Reading a nanobody interface swap by swap on a BadM/Rrf2-family regulator

The target is a bacterial transcriptional regulator of the BadM/Rrf2 family, and the sequence shown may be one domain of it.
Target sequence: MRLTTRTNLAMRTLMFCAINEGRVVRKAEVAAACNASENHLAQVIHGLAQKGFLRTVRGRCGGLALGRPAEKIVVGDVFRTFESNLPFTECFSKKENKCPLTPSCRLKCALNDALAAFYGTLDKLSLRDMVQENTELEDLLKVA
Starting nanobody, the first reference, numbered straight through from its first residue: EVQLVESGGGLVQAGGSLRLSCVASGITLGDYANAWYRQPPGNERDWVATIDGGRTVYADSVKGRFTVSRDNAKNTLYLQMNSLEPEDTATYYCWDAGSDIWGQGTLVTVSS

Co-folded model of the target and the binder:
């Protein structure tokens, strides 16, 4: 569940930046809009920046901006950033897999196919797709 | 000292090619995303291309003409620019996501 929480905050942060594209937004604005602590947000921003999804802008007028156009940020790639560090089940862990059936396990094959379908769906979606034509979202996240 | 130094810019005629290099010192490229941006005269800095692991992503305006690559043994990021057009005229910057450091830029001028 914590990995899903980080991924959710990462997506909300990116969506905030996409709706306010054209200006640099402050961390405090994002934290307030997403109802998140600044510490939790800082960890998410770090991960997003390391992948080039976000860029930090230094200085007195500094903050956050998208690292590239929203159309070039693939949702599946954002999810992989925060979800790929832990195996889906014990069967996928190279270090911690103690299942004696792994070499021939039909369950592992089925879960691998399900995971591929999950990312197959998200890999077709951009950040632009998440915010496009959503007037209620724009009203909630737009900064004057 | 941590720095990125771009080179390889210059004047080239439309249809020509250039290869930009970005040499890192004080840090190791390859652990995080690296990117090229460009700033056309009188305009904002625009994203050009990103490399992260084995993945590359390109702006639509350069896709098929530009190739980003990284040589980790030389600690160097490259941008191969082919079929250059006058609208590619800009100062080109490299960026390292891990250190959040920019280079000083190298000017590319494409004449018609």
């Amino acid at each position: 569940m914590r990995l899903t929480t980080r991924t959710n905050l990462a997506m909300r942060t990116l969506m905030f930046c996409a709706i306010n594209e054209g200006r640099v937004v402050r961390k405090a604005e994002v934290a307030a809009a997403c109802n998140a602590s600044e510490n939790h947000l800082a960890q998410v921003i770090h991960g997003l920046a390391q992948k080039g999804f976000l860029r930090t802008v230094r200085g007195r007028c500094g903050g956050l901006a998208l690292g590239r156009p929203a159309e070039k940020i693939v949702v599946g790639d954002v999810f992989r950033t925060f979800e790929s560090n832990l195996p889906f089940t014990e069967c996928f862990s190279k270090k911690e897999n103690k299942c004696p059936l792994t070499p021939s396990c039909r369950l592992k094959c089925a879960l691998n196919d399900a995971l591929a379908a999950f990312y197959g769906t998200l890999d077709k979606l951009s950040l632009r797709d998440m915010v496009q034509e959503n007037t209620e979202l724009e009203d909630l996240l737009k900064v004057a | 000292e941590v720095q990125l130094v771009e080179s390889g810019g210059g004047l080239v005629q439309a249809g020509g090619s250039l290869r930009l290099s970005c040499v890192a010192s004080g840090i190791t490229l390859g652990d995080y995303a690296n990117a090229w941006y460009r700033q056309p005269p009188g305009n904002e800095r625009d994203w050009v291309a990103t490399i992260d692991g084995g993945r590359t992503v390109y702006a639509d305006s350069v896709k098929g003409r530009f190739t980003v690559s990284r040589d980790n043994a030389k600690n160097t990021l490259y941008l191969q620019m082919n079929s250059l057009e006058p609208e590619d005229t800009a100062t080109y910057y490299c960026w390292d996501a891990g250190s959040d450091i920019w280079g000083q830029g190298t000017l590319v001028t494409v004449s018609s």
A structure prediction model generated both the structures and the binding outcomes described here; none of them was measured.

What happens if proline replaces the tyrosine near the end of CDR2, Y58P? In the reference, Y58 uses its backbone to hydrogen-bond with the target's K72, a loop residue.

The modelled interface deteriorates sharply, and the reference stays. The model no longer finds a dependable placement for P58. Proline's rigid ring restricts the backbone, which is probably a poor match for a position that works through its backbone.

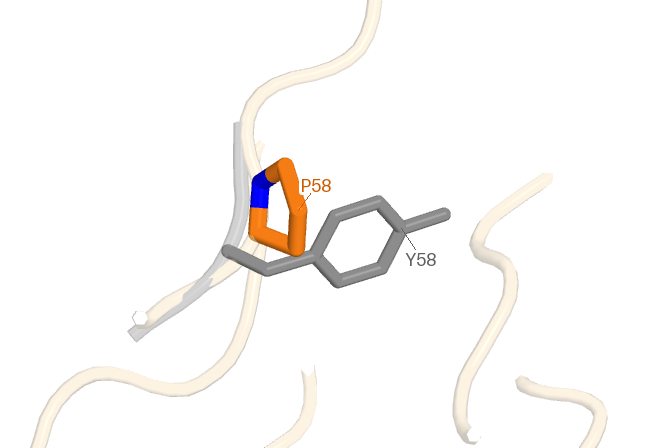
Close-up of Y58P, old side chain gray and new one orange; target residues would be blue, but none is close enough to be drawn. Here and below, any dashes link polar atoms that lie close in one sampled model; the text counts only contacts that most of the models share.

Next, CDR3. S99 only grazes the target's R58. What does a long, positively charged side chain do there, in S99K?

The modelled interface improves, and K99 joins the reference. Yet K99 makes no lasting contact with the target, and a positive charge near R58 is no obvious advantage. The contacts do not explain this gain.

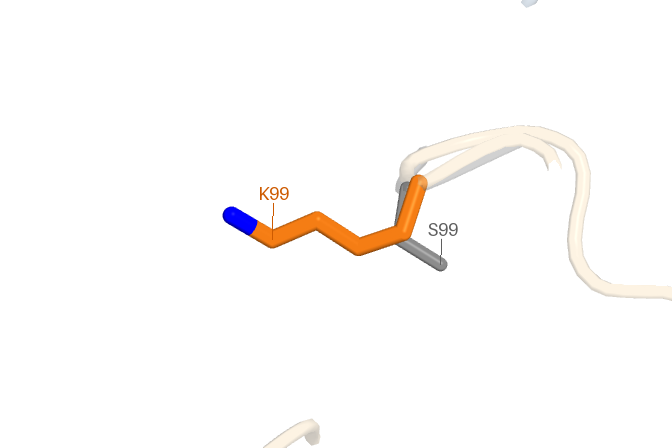
Close-up of S99K; no target residue is close enough to be drawn.

Two positions earlier in CDR3, A97 lies against the target's Q50, on a helix. Does it matter if even that small methyl group goes, in A97G?

It does: the modelled interface improves, and G97 is carried forward. The visible contacts actually thin out. G97 makes only light contact with the target's A49 and Q50, and the binder's W102 no longer rests on the target's R55. Perhaps the loop sits better here with less bulk, though the contacts alone do not show it.

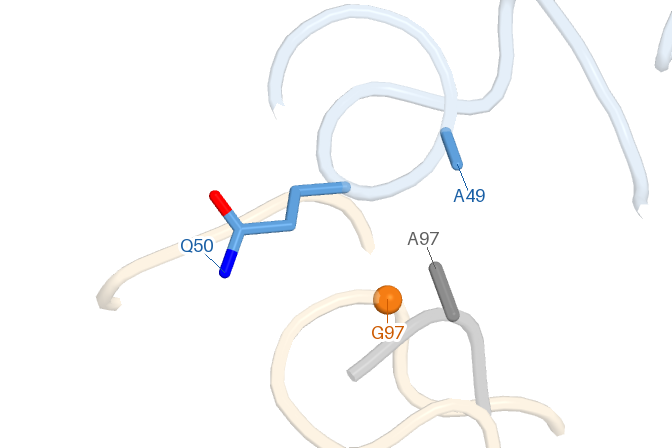
Close-up of A97G, with the target's A49 and Q50.

G97 now lightly meets A49 and Q50. Could a long, charged side chain reach further from the same spot, as in G97R?

Here the modelled interface deteriorates sharply, so G97 remains. No reliable position emerges for R97. Size is the likely trouble, since arginine is far larger than the glycine it replaces.

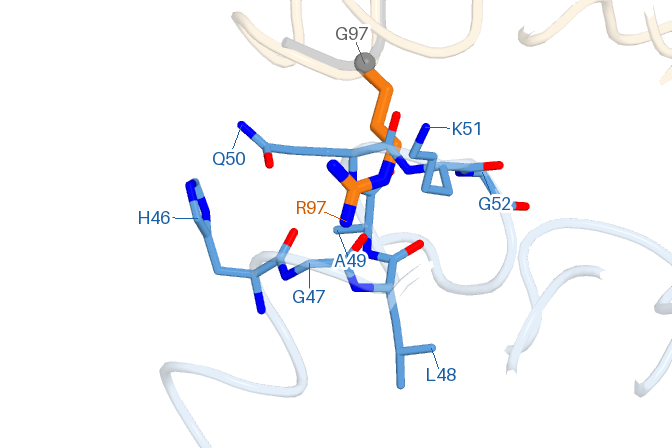
Close-up of G97R, the variant laid onto the reference's pose, with the target's H46, G47, L48, A49, Q50, K51 and G52.

What about the neighboring glycine, G98, which has a slight contact with Q50? The swap is G98L, which offers a greasy side chain.

The modelled interface deteriorates, and the reference is unchanged. L98 touches Q50 as lightly as glycine did, while the binder's V57 loses its contact with the target's R68. A greasy side chain probably gains little beside a polar glutamine.

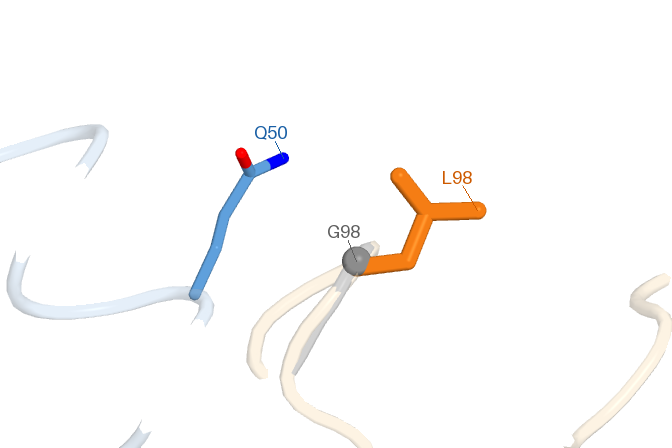
Close-up of G98L, with the target's Q50.

Now four swaps arrive together: G30S in CDR1, and G53E + G54E + T56P in CDR2. None of the four old residues has a steady contact with the target. Can changing them matter?

The modelled interface improves, and all four swaps enter the reference. E53 forms a salt bridge with the target's K51, which the binder's D52 already engages; S30, E54 and P56 still touch nothing steadily. Elsewhere, Y37 settles against the target's R55, and D100 gains a side-chain hydrogen bond to the backbone of the target's T56. The binder's V57 loses its contact with R68, and its R55 is no longer close to the like-charged R80. Opposite charges at E53 and K51 are a plausible part of the gain, but the swaps came together and none can claim it.

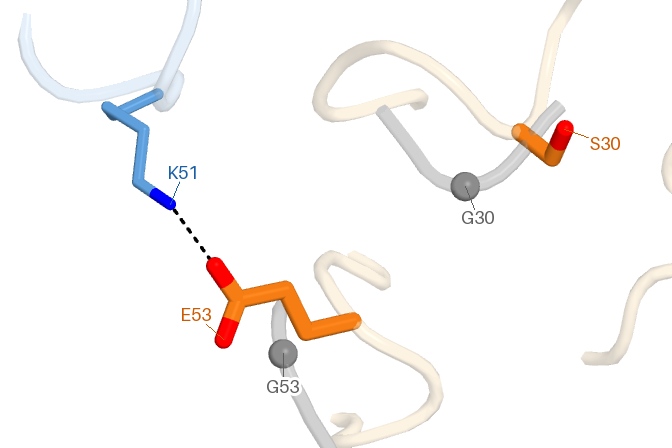
Close-up of G53E and G30S, with the target's K51.

Another group of four: A33S + V57Y + K99Y + D100N. A33, in CDR1, shares a backbone hydrogen bond with Q50 and lies against K51. V57 rests on K72, and K99 lightly touches R58. D100 sits against the target's R55 and T56, and its side chain hydrogen-bonds with both the side chain and the backbone of T56. How does the design fare?

The modelled interface deteriorates sharply, and the reference holds. None of the four new residues gets a trustworthy placement. Since they changed at once, this design cannot say which swap does the harm.

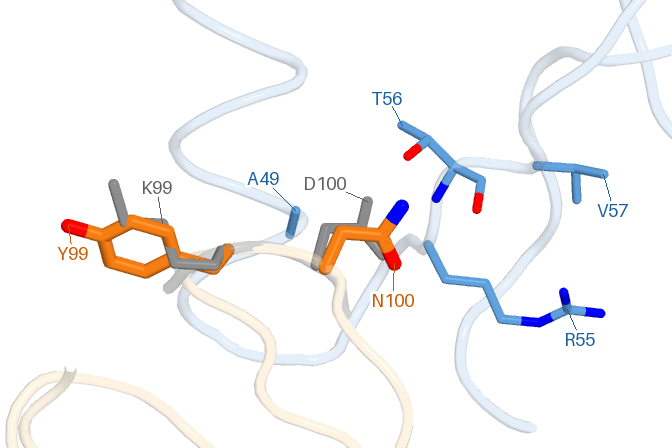
Close-up of D100N and K99Y, the variant laid onto the reference's pose, with the target's A49, R55, T56 and V57.

Consider Y32V + D52A + K99R + D100N. Y32 rests against Q50, and D52 both lies against K51 and forms a salt bridge with it. K99 and D100 have the contacts just described. Which of these can be spared?

Not the whole set: the modelled interface deteriorates, though less severely than in the previous design, and the reference stays. V32 still rests on Q50, and N100 keeps both hydrogen bonds to T56. But A52 and R99 have no steady contact, and W102 moves off the target's R55. The lost negative charge opposite K51 is a reasonable suspect, though not an isolated one.

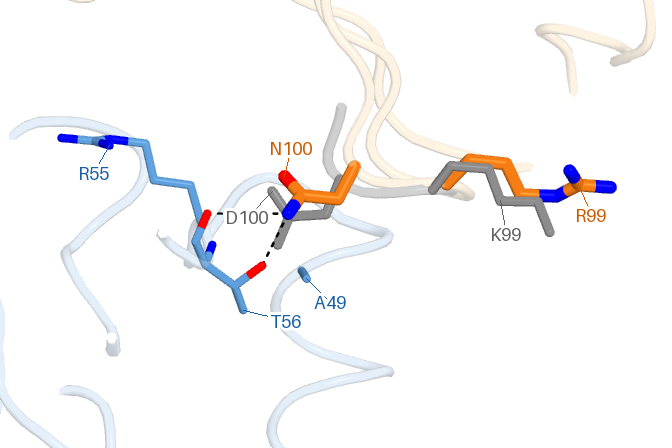
Close-up of D100N and K99R, with the target's A49, R55 and T56.

Back to G97 and its light contact with A49 and Q50. What does a compact but stiff residue do, in G97P?

The modelled interface deteriorates sharply, and glycine is kept. Curiously, P97 lies more firmly against A49 and Q50 than G97 did, but D100 loses its hydrogen bond to the backbone of T56. Proline's stiffness may disturb the loop; more contact at one position is evidently not enough.

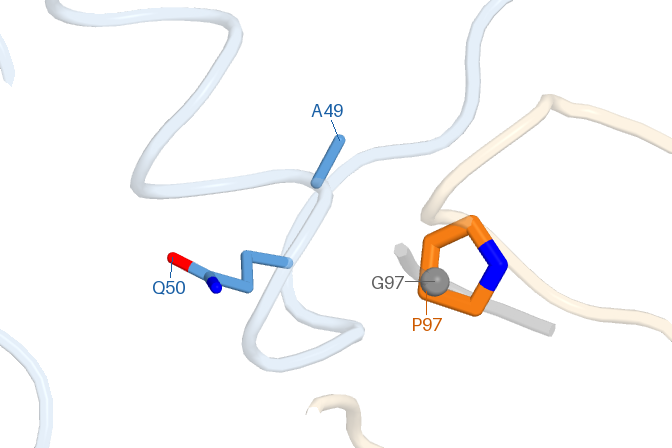
Close-up of G97P, with the target's A49 and Q50.

And if the same glycine becomes a negatively charged residue, G97D?

Again the modelled interface deteriorates sharply, with no clear placement for D97 and no change to the reference. Arginine and aspartate carry opposite charges, yet both do badly here, so added size looks a likelier cause than the sign of the charge.

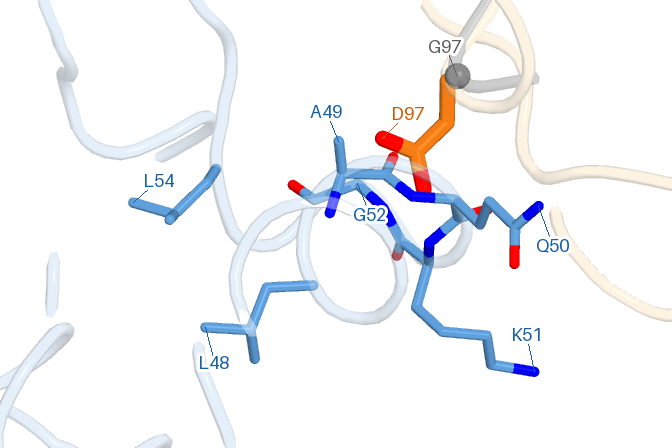
Close-up of G97D, the variant laid onto the reference's pose, with the target's L48, A49, Q50, K51, G52 and L54.

Take A33S + D52Y + E53G + K99D. A33 pairs with Q50 through the backbone and touches K51, D52 and E53 both form salt bridges with K51, and K99 grazes R58. What becomes of the interface?

It deteriorates sharply in the model, which finds no convincing position for any of the new residues. The reference stays. Removing both acids that face K51 probably costs something, but A33S and K99D cloud the reading.

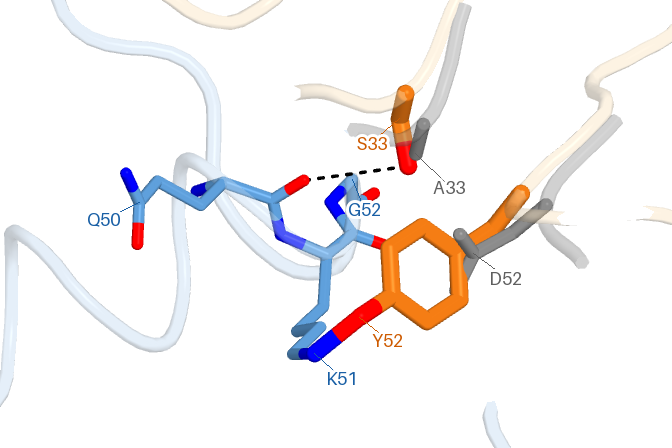
Close-up of A33S and D52Y, with the target's Q50, K51 and G52.

Can larger, greasier side chains do the work of polar ones? The design is E53F + Y58L + D100Y + I101L. E53 bridges to K51, Y58 hydrogen-bonds with K72 through its backbone, D100 holds T56, and I101 touches nothing steadily.

The modelled interface deteriorates sharply, leaving the reference as it was. No firm placement appears for any of the four. Two acids disappear from a polar, partly positive surface, which may be the main cost, but the swaps are not separated.

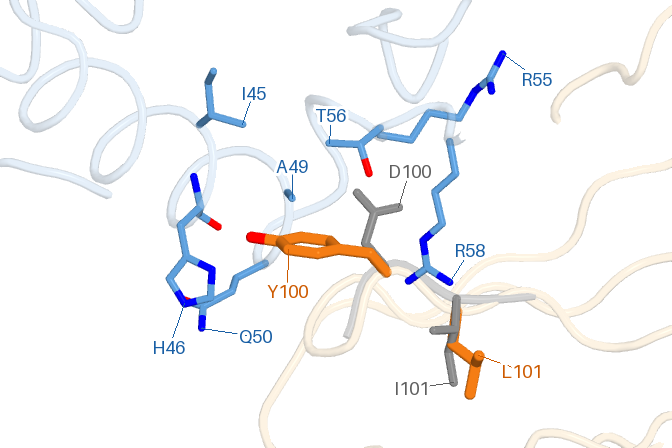
Close-up of D100Y and I101L, the variant laid onto the reference's pose, with the target's I45, H46, A49, Q50, R55, T56 and R58.

What does A33S do on its own? A33 has its backbone hydrogen bond with Q50 and its contact with K51, and serine is only slightly larger and more polar.

Even so, the modelled interface deteriorates sharply, and A33 is retained. S33 has no dependable pose. A polar group may simply be unwelcome in this spot. The result also casts light back on the two earlier groups containing A33S: that swap alone could account for much of their decline.

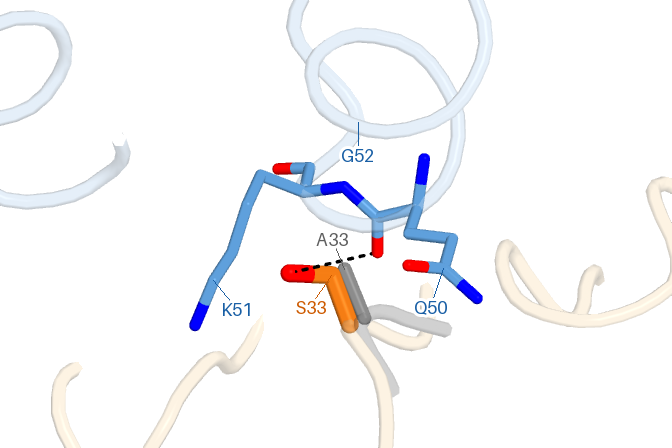
Close-up of A33S, with the target's Q50, K51 and G52.

Next comes R55E + Y58W + G98D + K99R. The binder's R55 lightly touches the target's D77, Y58 has its backbone bond to K72, G98 grazes H46 and Q50, and K99 grazes R58. What follows from reversing the charge at 55 alongside the rest?

The modelled interface deteriorates sharply, and the reference is untouched. None of the new side chains can be placed with confidence. E55 would bring a negative charge toward the negative D77, a likely handicap, but only one of four changes.

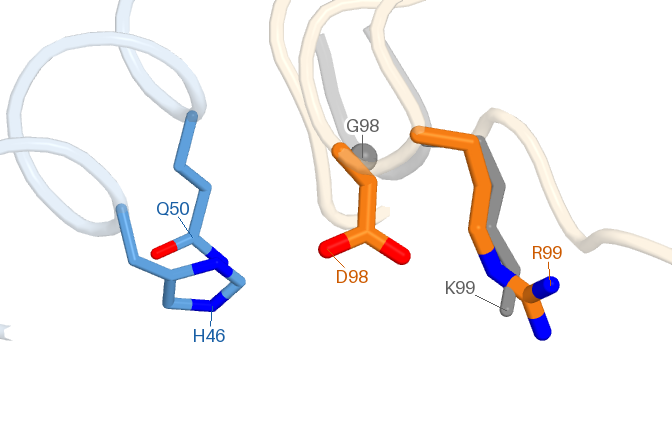
Close-up of G98D and K99R, with the target's H46 and Q50.

Can aromatic contact stand in for charge at K51? The design is D52Y + P56G + V57Q + K99Y. D52 both touches K51 and bridges to it, P56 has no steady contact, V57 rests on K72, and K99 brushes R58.

The modelled interface deteriorates sharply, so the reference stands. Y52 does lie against K51, but without a salt bridge, and E53 loses its own bridge to K51 as well. Q57 trades its contact with K72 for a hydrogen bond to R68, G56 still touches nothing steadily, and Y99 only grazes R58. Tyrosine's lack of negative charge is the likeliest weakness, though the swaps are combined.

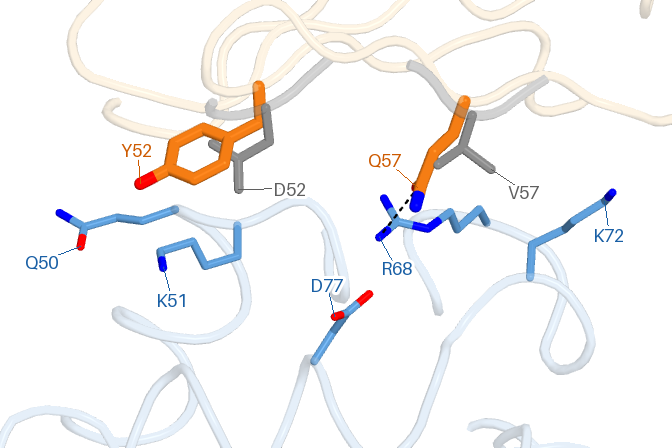
Close-up of V57Q and D52Y, with the target's Q50, K51, R68, K72 and D77.

Finally, Y32S + E53K + Y58R + G97A. Y32 rests on Q50, E53 bridges to K51, Y58 bonds to K72 through its backbone, and G97 lightly touches A49 and Q50. How much does this mix change?

The modelled interface deteriorates, and the reference is kept. S32 still rests on Q50, the binder's R58 keeps the backbone bond to K72, and A97 makes light contact with A49, Q50 and G52. But K53 now sits near the like-charged K51, Y37 leaves the target's R55, and D100 loses both hydrogen bonds to T56. Repulsion between the two lysines probably contributes.

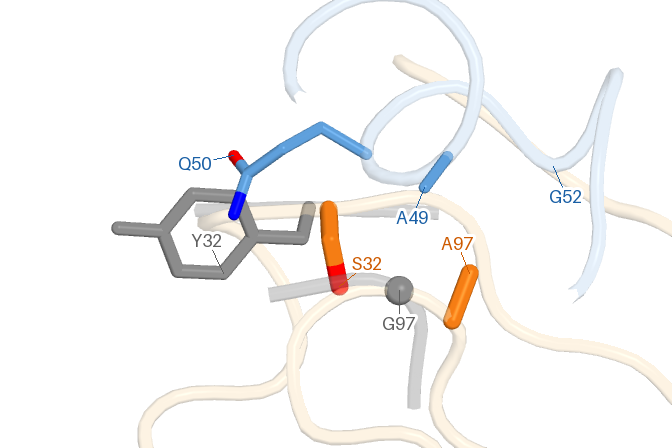
Close-up of G97A and Y32S, with the target's A49, Q50 and G52.

The overall best is therefore the reference carrying S99K, A97G and G30S + G53E + G54E + T56P. Its modelled interface is a large improvement on the starting design's, though the predicted pose is only moderately confident.
Final design: EVQLVESGGGLVQAGGSLRLSCVASGITLSDYANAWYRQPPGNERDWVATIDEERPVYADSVKGRFTVSRDNAKNTLYLQMNSLEPEDTATYYCWDGGKDIWGQGTLVTVSS

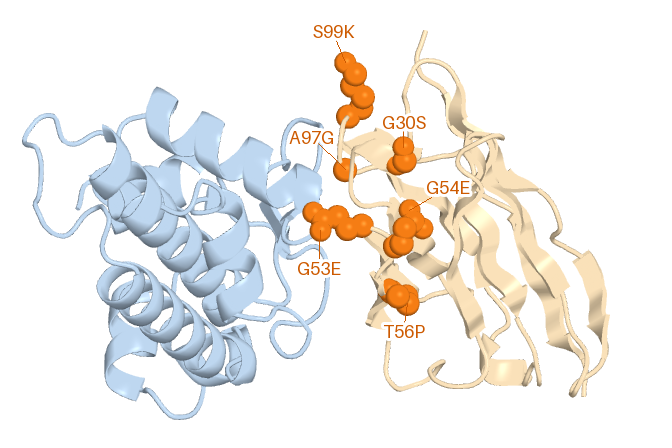
The whole final complex, target pale blue and binder pale orange, with the side chains that differ from the start as orange spheres.

What, then, does this target want from a binder? At K51, the predictions favor negative charge, supplied by D52 and E53. Every design that removes either acid does worse, though always with other swaps present. At 97 they favor glycine: arginine, proline and aspartate each fail alone, and alanine gave way to glycine. At 33 they favor alanine, since serine alone is enough to spoil the interface.

Position 58 needs a backbone free to bond with K72, so proline is to be avoided; the side chain matters less clearly. D100 suits T56, but asparagine can keep those hydrogen bonds, so the need for a full charge is unsettled. Glycine is favored over leucine at 98, and lysine over serine at 99, the latter for no visible reason. V57 and Y32 changed only in groups, so their value remains open. W47 and W95, which rest on the target's loops, and D60, which bridges to K72, were never swapped; keeping them is the cautious choice, not a tested one.